Side-chain preferences of an antibody fragment modelled against Cas2

The target was Cas2 from Cyanophyceae, a CRISPR-associated protein annotated as an endoribonuclease. The site combined a helical face carrying charged and nonpolar side chains with neighbouring strands and loops. The binder was an antibody Fv of 233 residues. All structures and binding effects described here were computed rather than measured, and may be mistaken.

Target sequence: MTNKTLYLVCYDIVQDSRRNRVSKLLEAYGCRVQKSVFEILAAKSQYDKLKQKLEKMLNLDEDQLRFYIIPEHSRSKTLILGIQPDFYVDDTAFII

Starting design: VH: EVQLVESGGGLVQPGGSLRLSCATSGFTFSDYAMSWVRQPPGKALEWLGFIRNTLADDTTEYSASVKGRFSISRDNSQSILYLQMNTLRAEDSATYYCARIDNPISTIAYWGQGTSVTVSS VL: DIVMTQSPSSLAVSAGEKVTMSCKSSQSFSYYLFSKKTLAWYQQKPGQSPKLLIYWTSKRQSGVPDRFTGSGSGTDFTLTINGVQAEDLAVYYCKQTFLEETFGGGTKLELK

Predicted structure:
Amino acid sequence: MTNKTLYLVCYDIVQDSRRNRVSKLLEAYGCRVQKSVFEILAAKSQYDKLKQKLEKMLNLDEDQLRFYIIPEHSRSKTLILGIQPDFYVDDTAFII
Amino acid sequence: EVQLVESGGGLVQPGGSLRLSCATSGFTFSDYAMSWVRQPPGKALEWLGFIRNTLADDTTEYSASVKGRFSISRDNSQSILYLQMNTLRAEDSATYYCARIDNPISTIAYWGQGTSVTVSS
Amino acid sequence: DIVMTQSPSSLAVSAGEKVTMSCKSSQSFSYYLFSKKTLAWYQQKPGQSPKLLIYWTSKRQSGVPDRFTGSGSGTDFTLTINGVQAEDLAVYYCKQTFLEETFGGGTKLELK
Repeated sequence: MTNKTLYLVCYDIVQDSRRNRVSKLLEAYGCRVQKSVFEILAAKSQYDKLKQKLEKMLNLDEDQLRFYIIPEHSRSKTLILGIQPDFYVDDTAFII
Repeated sequence: EVQLVESGGGLVQPGGSLRLSCATSGFTFSDYAMSWVRQPPGKALEWLGFIRNTLADDTTEYSASVKGRFSISRDNSQSILYLQMNTLRAEDSATYYCARIDNPISTIAYWGQGTSVTVSS
Repeated sequence: DIVMTQSPSSLAVSAGEKVTMSCKSSQSFSYYLFSKKTLAWYQQKPGQSPKLLIYWTSKRQSGVPDRFTGSGSGTDFTLTINGVQAEDLAVYYCKQTFLEETFGGGTKLELK
């Protein structure tokens, strides 16, 4: 059953390694839509666990992370201007 | 190279149970979400569920068709994915595929060869 | 619940022809800001496991020939094979993710 809520998650995380771990966690629930912005889908219990886990991962003295709920009736009203990136731009390129 | 090898399929009676295994190699298993997908003979692919990576605490999601009857688990130390199937019905007869979900593409990128399950009385 | 409807269910074409097949979602994904990242195409040749062809609506997986192209947005998605070859005989499945993980019913490609 679709009991999940769509969240917009925005963050400003100081340390590169913490920021990378947070982005990897958020990828398990959704997609990156901008450099430090994700759209994620989570049920209430998943949101509660995710919130608790993020509190442990962040440095609460210098990092900030926000969850904004996007209600179902508002999803169709989203306006996107400009182009959509084809790949991540938040990391230096790595040779695999 | 990435390898996914399913085993544990066979013939089982209606109402019975069966556990499938998927032995994995060629990648860091605990970093990846994994999925089970089945295909009844001559029919379409049907997603069953997935299990998230260790960073996301190995949490699971299931399709409505198997929720409550099937359980996905993983042994990250042995790099093995499991599917526990309980209360089996004839319509559960299918080839069962183990699959790896790749980030950031957020979809199945690698499939095993499948193991056959036949539920008949 | 989300239903992915593929059409046609089967088609037969001559080698070298252009083939277009459709995948339609019962719900629009254009309202999720990057809905194109939720759609993939899979190829399953007779007797084989499925294989990822296209992800993010239009990105070819490594090793996939450039005759395969994906496109679409909203509820309407298309896989095109420009110059069908004998090895392209397969069933093609679309799949979406995030809301519900759902495969389409498949489109079977045959050669005349």

Heavy- and light-chain residues carry the prefixes H: and L: and are numbered sequentially along each chain, while target residues have no prefix. Initially, CDR-H2 lay against the helix bearing K24, L25, A28 and Y29, and the light chain covered the strand residues G30 to V33, E39 and L41. A script chose the replacements, and each trial was compared with the parent sequence, meaning the best design up to that point.

In the first trial, H:L55→D/H:S106→R produced a large decrease in predicted binding. H:L55, in CDR-H2, had packed against K24 and L25, whereas aspartate kept only the backbone hydrogen bond to K53. Arginine at H:106, in CDR-H3, merely brushed E27 to G30, hardly improving on the serine. The pose shifted and L:Y32 lost its hydrogen bond to R75. The short, charged aspartate was probably a poor cover for the helix, although the arginine may have contributed.

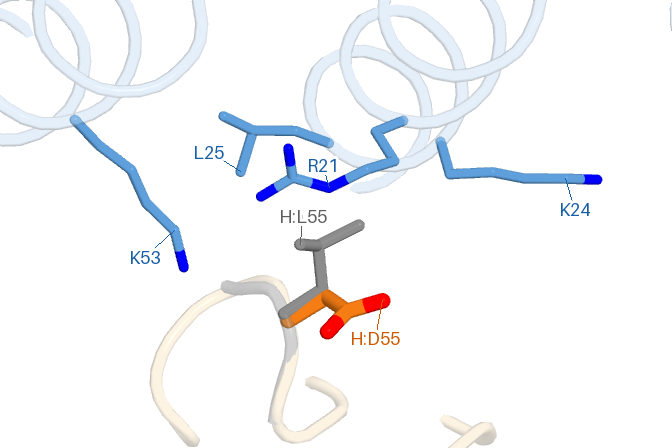
H:L55→D near R21, K24, L25 and K53, with the old side chain in gray, the new one in orange and target residues in blue. Here and below, any dashes link polar atoms that lie close in one sampled model; the description keeps to bonds found in a majority of the models.

The CDR-L1 pair L:L33→D/L:F34→D seemed to hurt binding in the prediction. Both original residues had rested on V33, and L:L33 had also contacted I80 and E39, hydrogen-bonding to the latter through its backbone. The aspartates only grazed Q84, and in the altered pose L:Y32 left L6 and R75. Carboxylates were presumably ill suited to a greasy patch with an acidic neighbour.

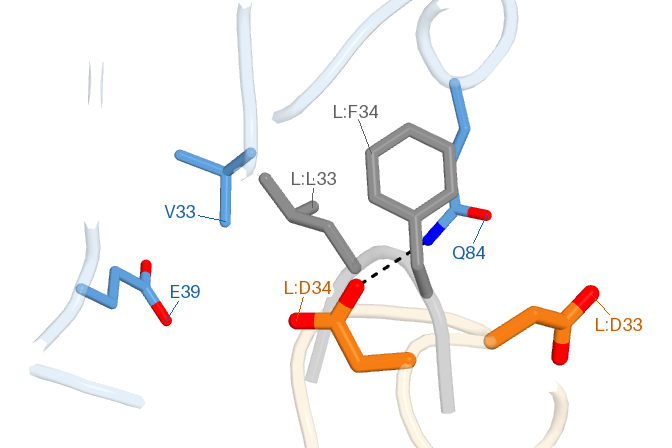
L:L33→D/L:F34→D with V33, E39 and Q84, the old binder laid onto the new pose.

The third trial examined H:A56→L/H:P104→M, and predicted binding was greatly diminished. H:A56, in CDR-H2, had lightly touched L25, A28 and Y29, and H:P104, in CDR-H3, had just reached E27. No reliable pose emerged for the variant. The larger side chains may have crowded the helix, but this could not be established.

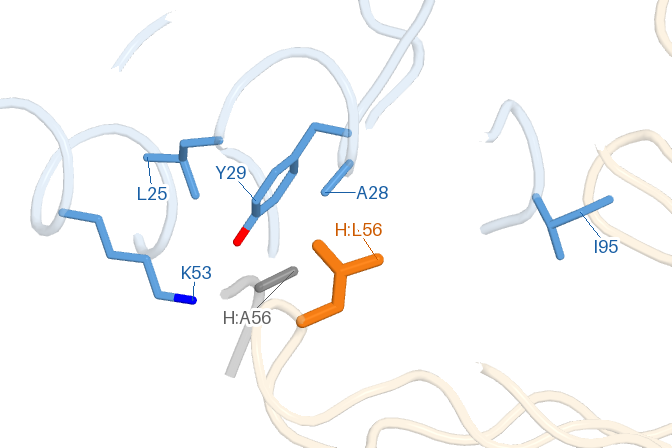
H:A56→L with L25, A28, Y29 and K53.

For L:F98→M/L:E100→H, in CDR-L3, the computed change in binding was a decrease. L:F98 had lain on G30 and C31, while methionine made only marginal contact with L41. Histidine reached M1, where the glutamate had had no stable partner, and the shifted pose gave L:F34 a backbone hydrogen bond to E39. These gains apparently did not compensate, perhaps because a flat ring suits the surface exposed at a glycine.

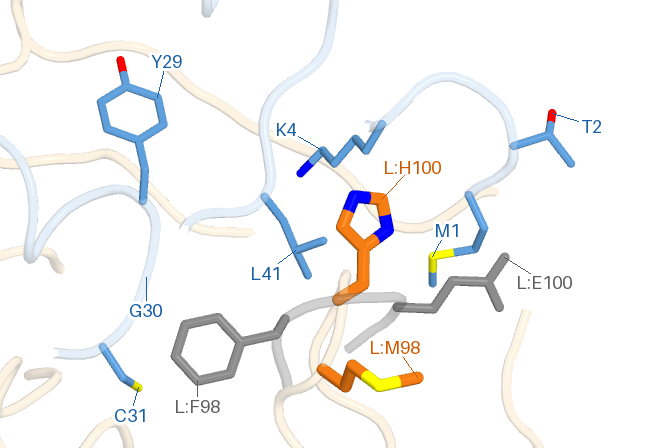
L:F98→M/L:E100→H with M1, G30, C31 and L41.

H:D57→Y/H:N103→D appeared to harm predicted binding severely. H:D57, in CDR-H2, had formed a salt bridge with K53, which tyrosine cannot make. H:N103, in CDR-H3, had sat at the edge of E27, where aspartate could be repelled. Either effect was plausible, but the variant could not be placed with confidence.

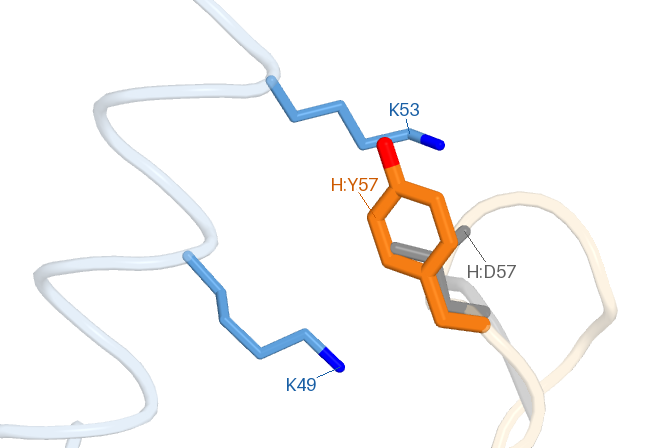
H:D57→Y with K49 and K53, the variant laid onto the earlier design's pose.

The sixth trial examined L:Y31→T/L:W56→Y, which enhanced predicted binding. The CDR-L1 tyrosine had packed on R75 and S76, whereas threonine packed against E39 and hydrogen-bonded to it. The pose moved, so that L:F34 gained G30 and L41 and the backbone of L:F29 bonded to R75, while L:Y32 gave up its hold on L6 and R75. Position L:56, in CDR-L2, remained marginal to D86. The smaller hydroxyl-bearing residue may have let CDR-L1 settle onto the strands, although its effect was not isolated. Both replacements entered the parent sequence.

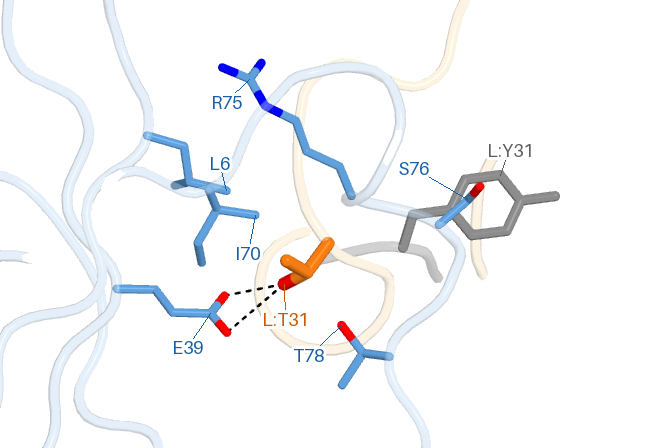
L:Y31→T with E39, I70, R75 and S76.

With L:L33→W/L:F98→I, modelled binding decreased. L:L33, by then resting on V33 and P85, gave way to a tryptophan that contacted I80, Q84 and P85 but not V33. Isoleucine lost the packing of L:F98 on A28, Y29 and G30 and scarcely reached L41, and the pose changed. As with methionine, an aliphatic side chain at L:98 did not reproduce the ring's contacts, suggesting that shape mattered as well as hydrophobicity.

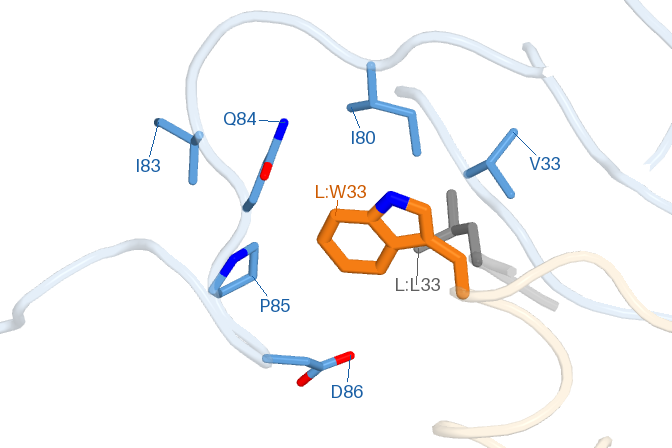
L:L33→W with V33, I80, Q84 and P85.

H:P104→A/L:T38→S seemed not to matter for predicted binding, and the parent sequence was kept. Alanine skimmed E27 as proline had, serine lost the faint contact of L:T38 in CDR-L1 with C31, and L:F98 slipped off A28. Both positions appeared peripheral enough to accept a small residue.

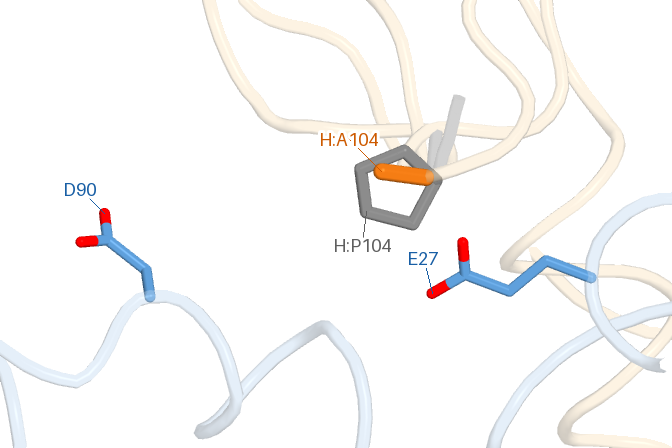
H:P104→A with E27 and D90.

The ninth trial examined H:R52→P/L:F34→N, and computed binding was sharply diminished, with no dependable pose. H:R52, in CDR-H2, had packed on A28 and Y29 and donated a hydrogen bond to the A28 backbone, despite lying near the like-charged K4. L:F34 had spread across L6, G30, C31, E39 and L41. Proline cannot donate that bond and asparagine offers little nonpolar surface, so either could have been responsible.

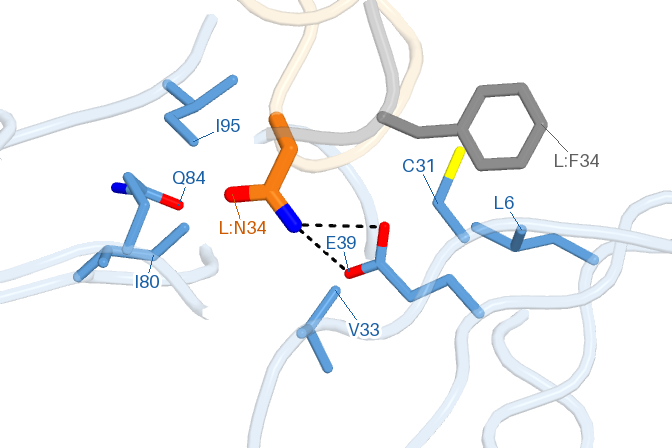
L:F34→N with L6, C31, V33 and E39.

The predicted effect of L:T31→Y/L:F34→S was a decrease in binding. The restored tyrosine returned to R75 and abandoned E39, while serine kept none of the phenylalanine's packing. In the shifted pose, L:F29 lost its bond to R75, L:K37 its packing on C31, and L:F98 its contact with A28. The two CDR-L1 residues thus seemed to help seat their neighbours, although their contributions could not be separated.

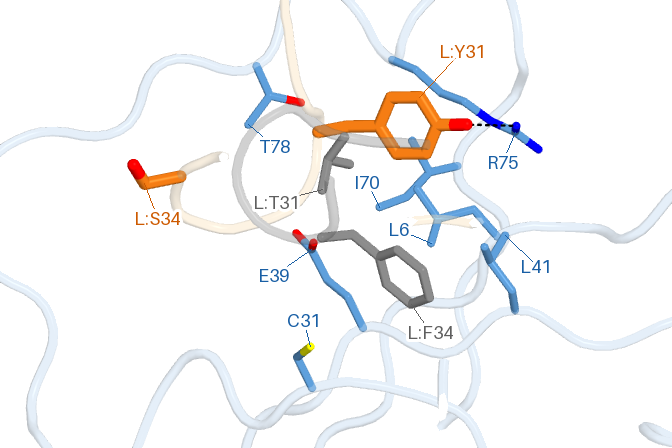
L:T31→Y/L:F34→S with L6, C31, E39, L41 and R75.

H:L55→V/L:K36→G seemed very damaging to modelled binding. Valine retained K24, L25 and the backbone bond to K53, but lost the leucine's contact with R21. Neither residue at L:36, in CDR-L1, held a steady target contact, yet the pose moved, L:T31 left E39, and L:F29 lost its bond to R75. The shorter valine alone did not obviously explain so large a fall, and glycine may have loosened the light-chain loop.

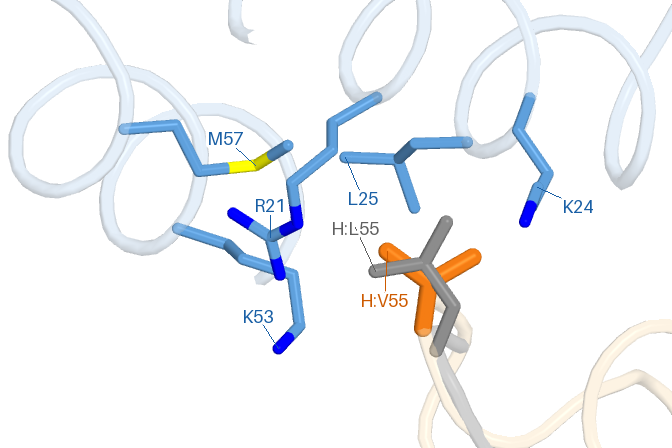
H:L55→V with R21, K24, L25 and K53.

The twelfth trial examined H:L55→E/H:P104→V, which diminished predicted binding. Glutamate preserved the leucine's contacts and added a salt bridge to R21, and H:D31 gained another to K24. Valine lost the proline's slight contact with E27. The contacts did not account for the decline. The cost of stripping water from a carboxylate beside L25, or an effect of valine on CDR-H3, might have outweighed the new ion pairs.

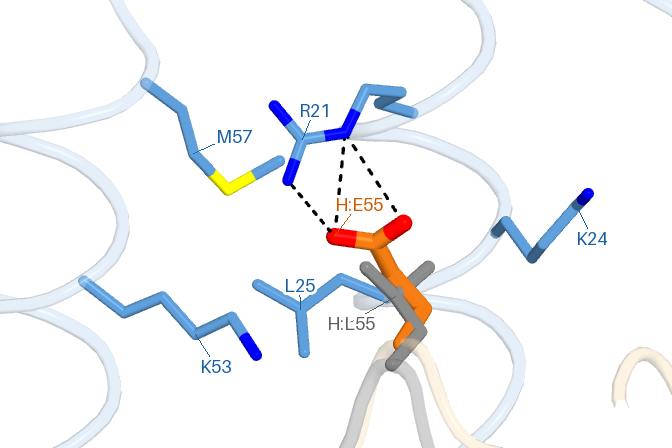
H:L55→E with R21, K24, L25 and K53.

For H:R52→F/L:Y32→L, the prediction was a large decrease in binding, and no trustworthy pose was obtained. L:Y32 had only grazed R75 in this parent sequence, which made loss of the arginine the likelier cause. Phenylalanine could in principle pack on A28 and Y29 but, like proline, has no side-chain donor for the A28 backbone.

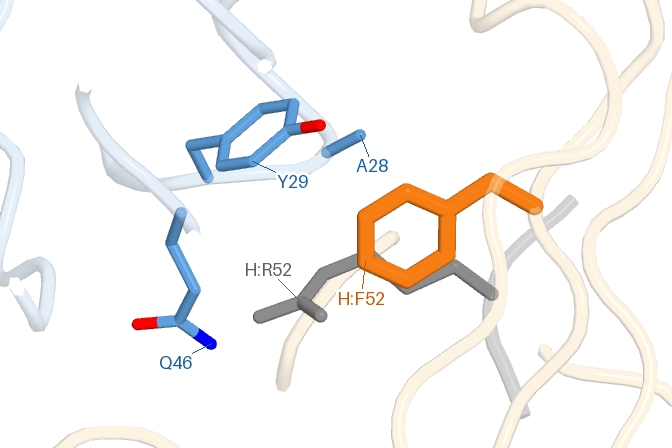
H:R52→F with A28, Y29 and Q46.

H:P104→S/L:Y32→R seemed to help predicted binding, and both replacements were carried into the parent sequence. Serine touched E27 as lightly as proline had, and arginine remained at the fringe of R75, as the tyrosine had been. These contacts did not explain the gain, nor could it be assigned to either replacement.

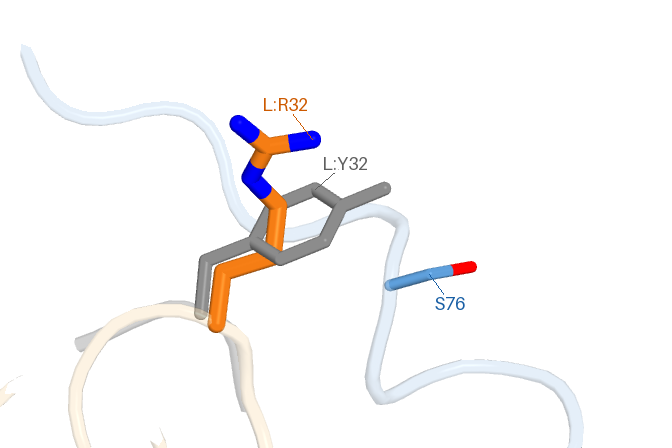
L:Y32→R with S76.

The fifteenth trial examined L:K36→N/L:T38→S. Predicted binding was essentially unaffected, and the parent sequence was retained. The weak contacts of L:K36 with D86 and of L:T38 with C31 disappeared, while L:F98 exchanged A28 for C31. Neither original side chain appeared essential, consistent with the idea that the earlier loss arose from glycine's flexibility or the accompanying valine.

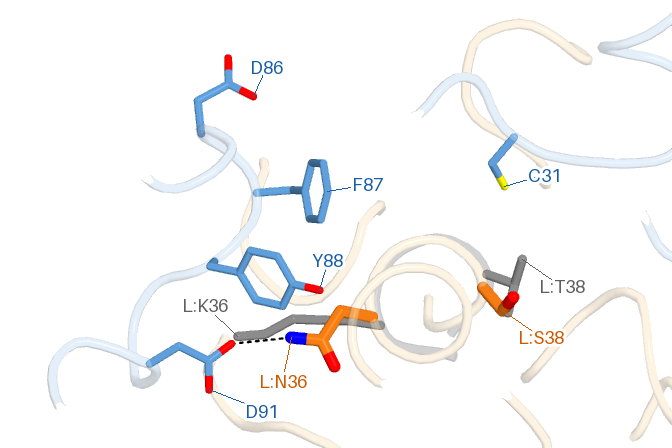
L:K36→N/L:T38→S with C31, D86 and Y88.

With H:N53→Y/H:L55→R, computed binding decreased greatly and the pose became uncertain. H:N53, in CDR-H2, had only just touched A28, while H:L55 had packed on R21, K24 and L25. Arginine would bring positive charge to an already basic surface and tyrosine would add bulk beside the helix, so either might have disrupted the fit.

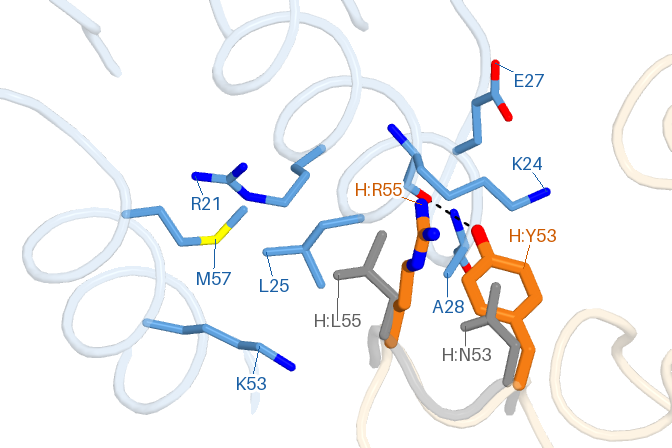
H:N53→Y/H:L55→R with R21, K24, L25, A28 and K53.

The best design overall came from the fourteenth trial and carried H:P104→S/L:Y31→T/L:Y32→R/L:W56→Y. It was predicted to bind better than the starting design, and its interface was modelled with confidence.

Final design: VH: EVQLVESGGGLVQPGGSLRLSCATSGFTFSDYAMSWVRQPPGKALEWLGFIRNTLADDTTEYSASVKGRFSISRDNSQSILYLQMNTLRAEDSATYYCARIDNSISTIAYWGQGTSVTVSS VL: DIVMTQSPSSLAVSAGEKVTMSCKSSQSFSTRLFSKKTLAWYQQKPGQSPKLLIYYTSKRQSGVPDRFTGSGSGTDFTLTINGVQAEDLAVYYCKQTFLEETFGGGTKLELK

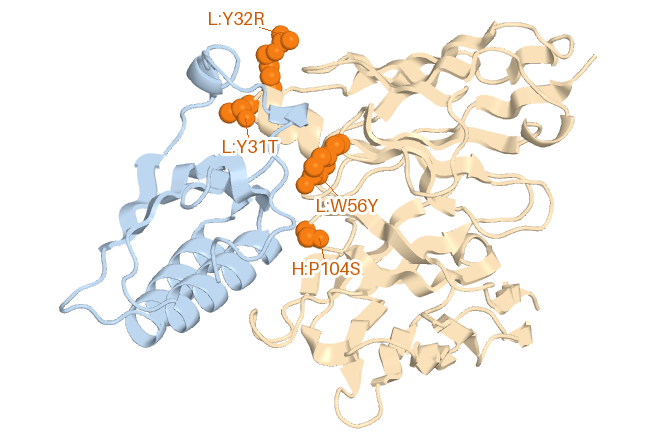
The whole final complex, with the target in pale blue, the binder in pale orange and side chains that differ from the start as orange spheres.

Because every trial changed two residues, the preferences of individual positions remained inferences. On the helical face, the predictions favored arginine at H:52 to bond with the A28 backbone, leucine at H:55 against R21, K24 and L25, and aspartate at H:57 opposite K53. On the strands, they favored a small hydroxyl-bearing residue at L:31 beside E39, leucine at L:33 on V33, and phenylalanines at L:34 and L:98 covering the surface around G30. The final interface also relied on side chains that were never varied, including the framework residue H:E61 at K4 and Q46, L:K37 at C31 and the R32 backbone, and L:L99 on L41.

The predictions disfavored charge or a shorter side chain at H:55, polar residues at L:34, aliphatic residues at L:98, loss of the donor at H:52 and, less certainly, added bulk at H:53, H:56 and H:57. Peripheral positions were more permissive, accepting alanine or serine at H:104, asparagine at L:36 and serine at L:38. Overall, the models favored well-fitted nonpolar packing on both helix and strands, held by specific polar bonds, and did not reward extra salt bridges in themselves.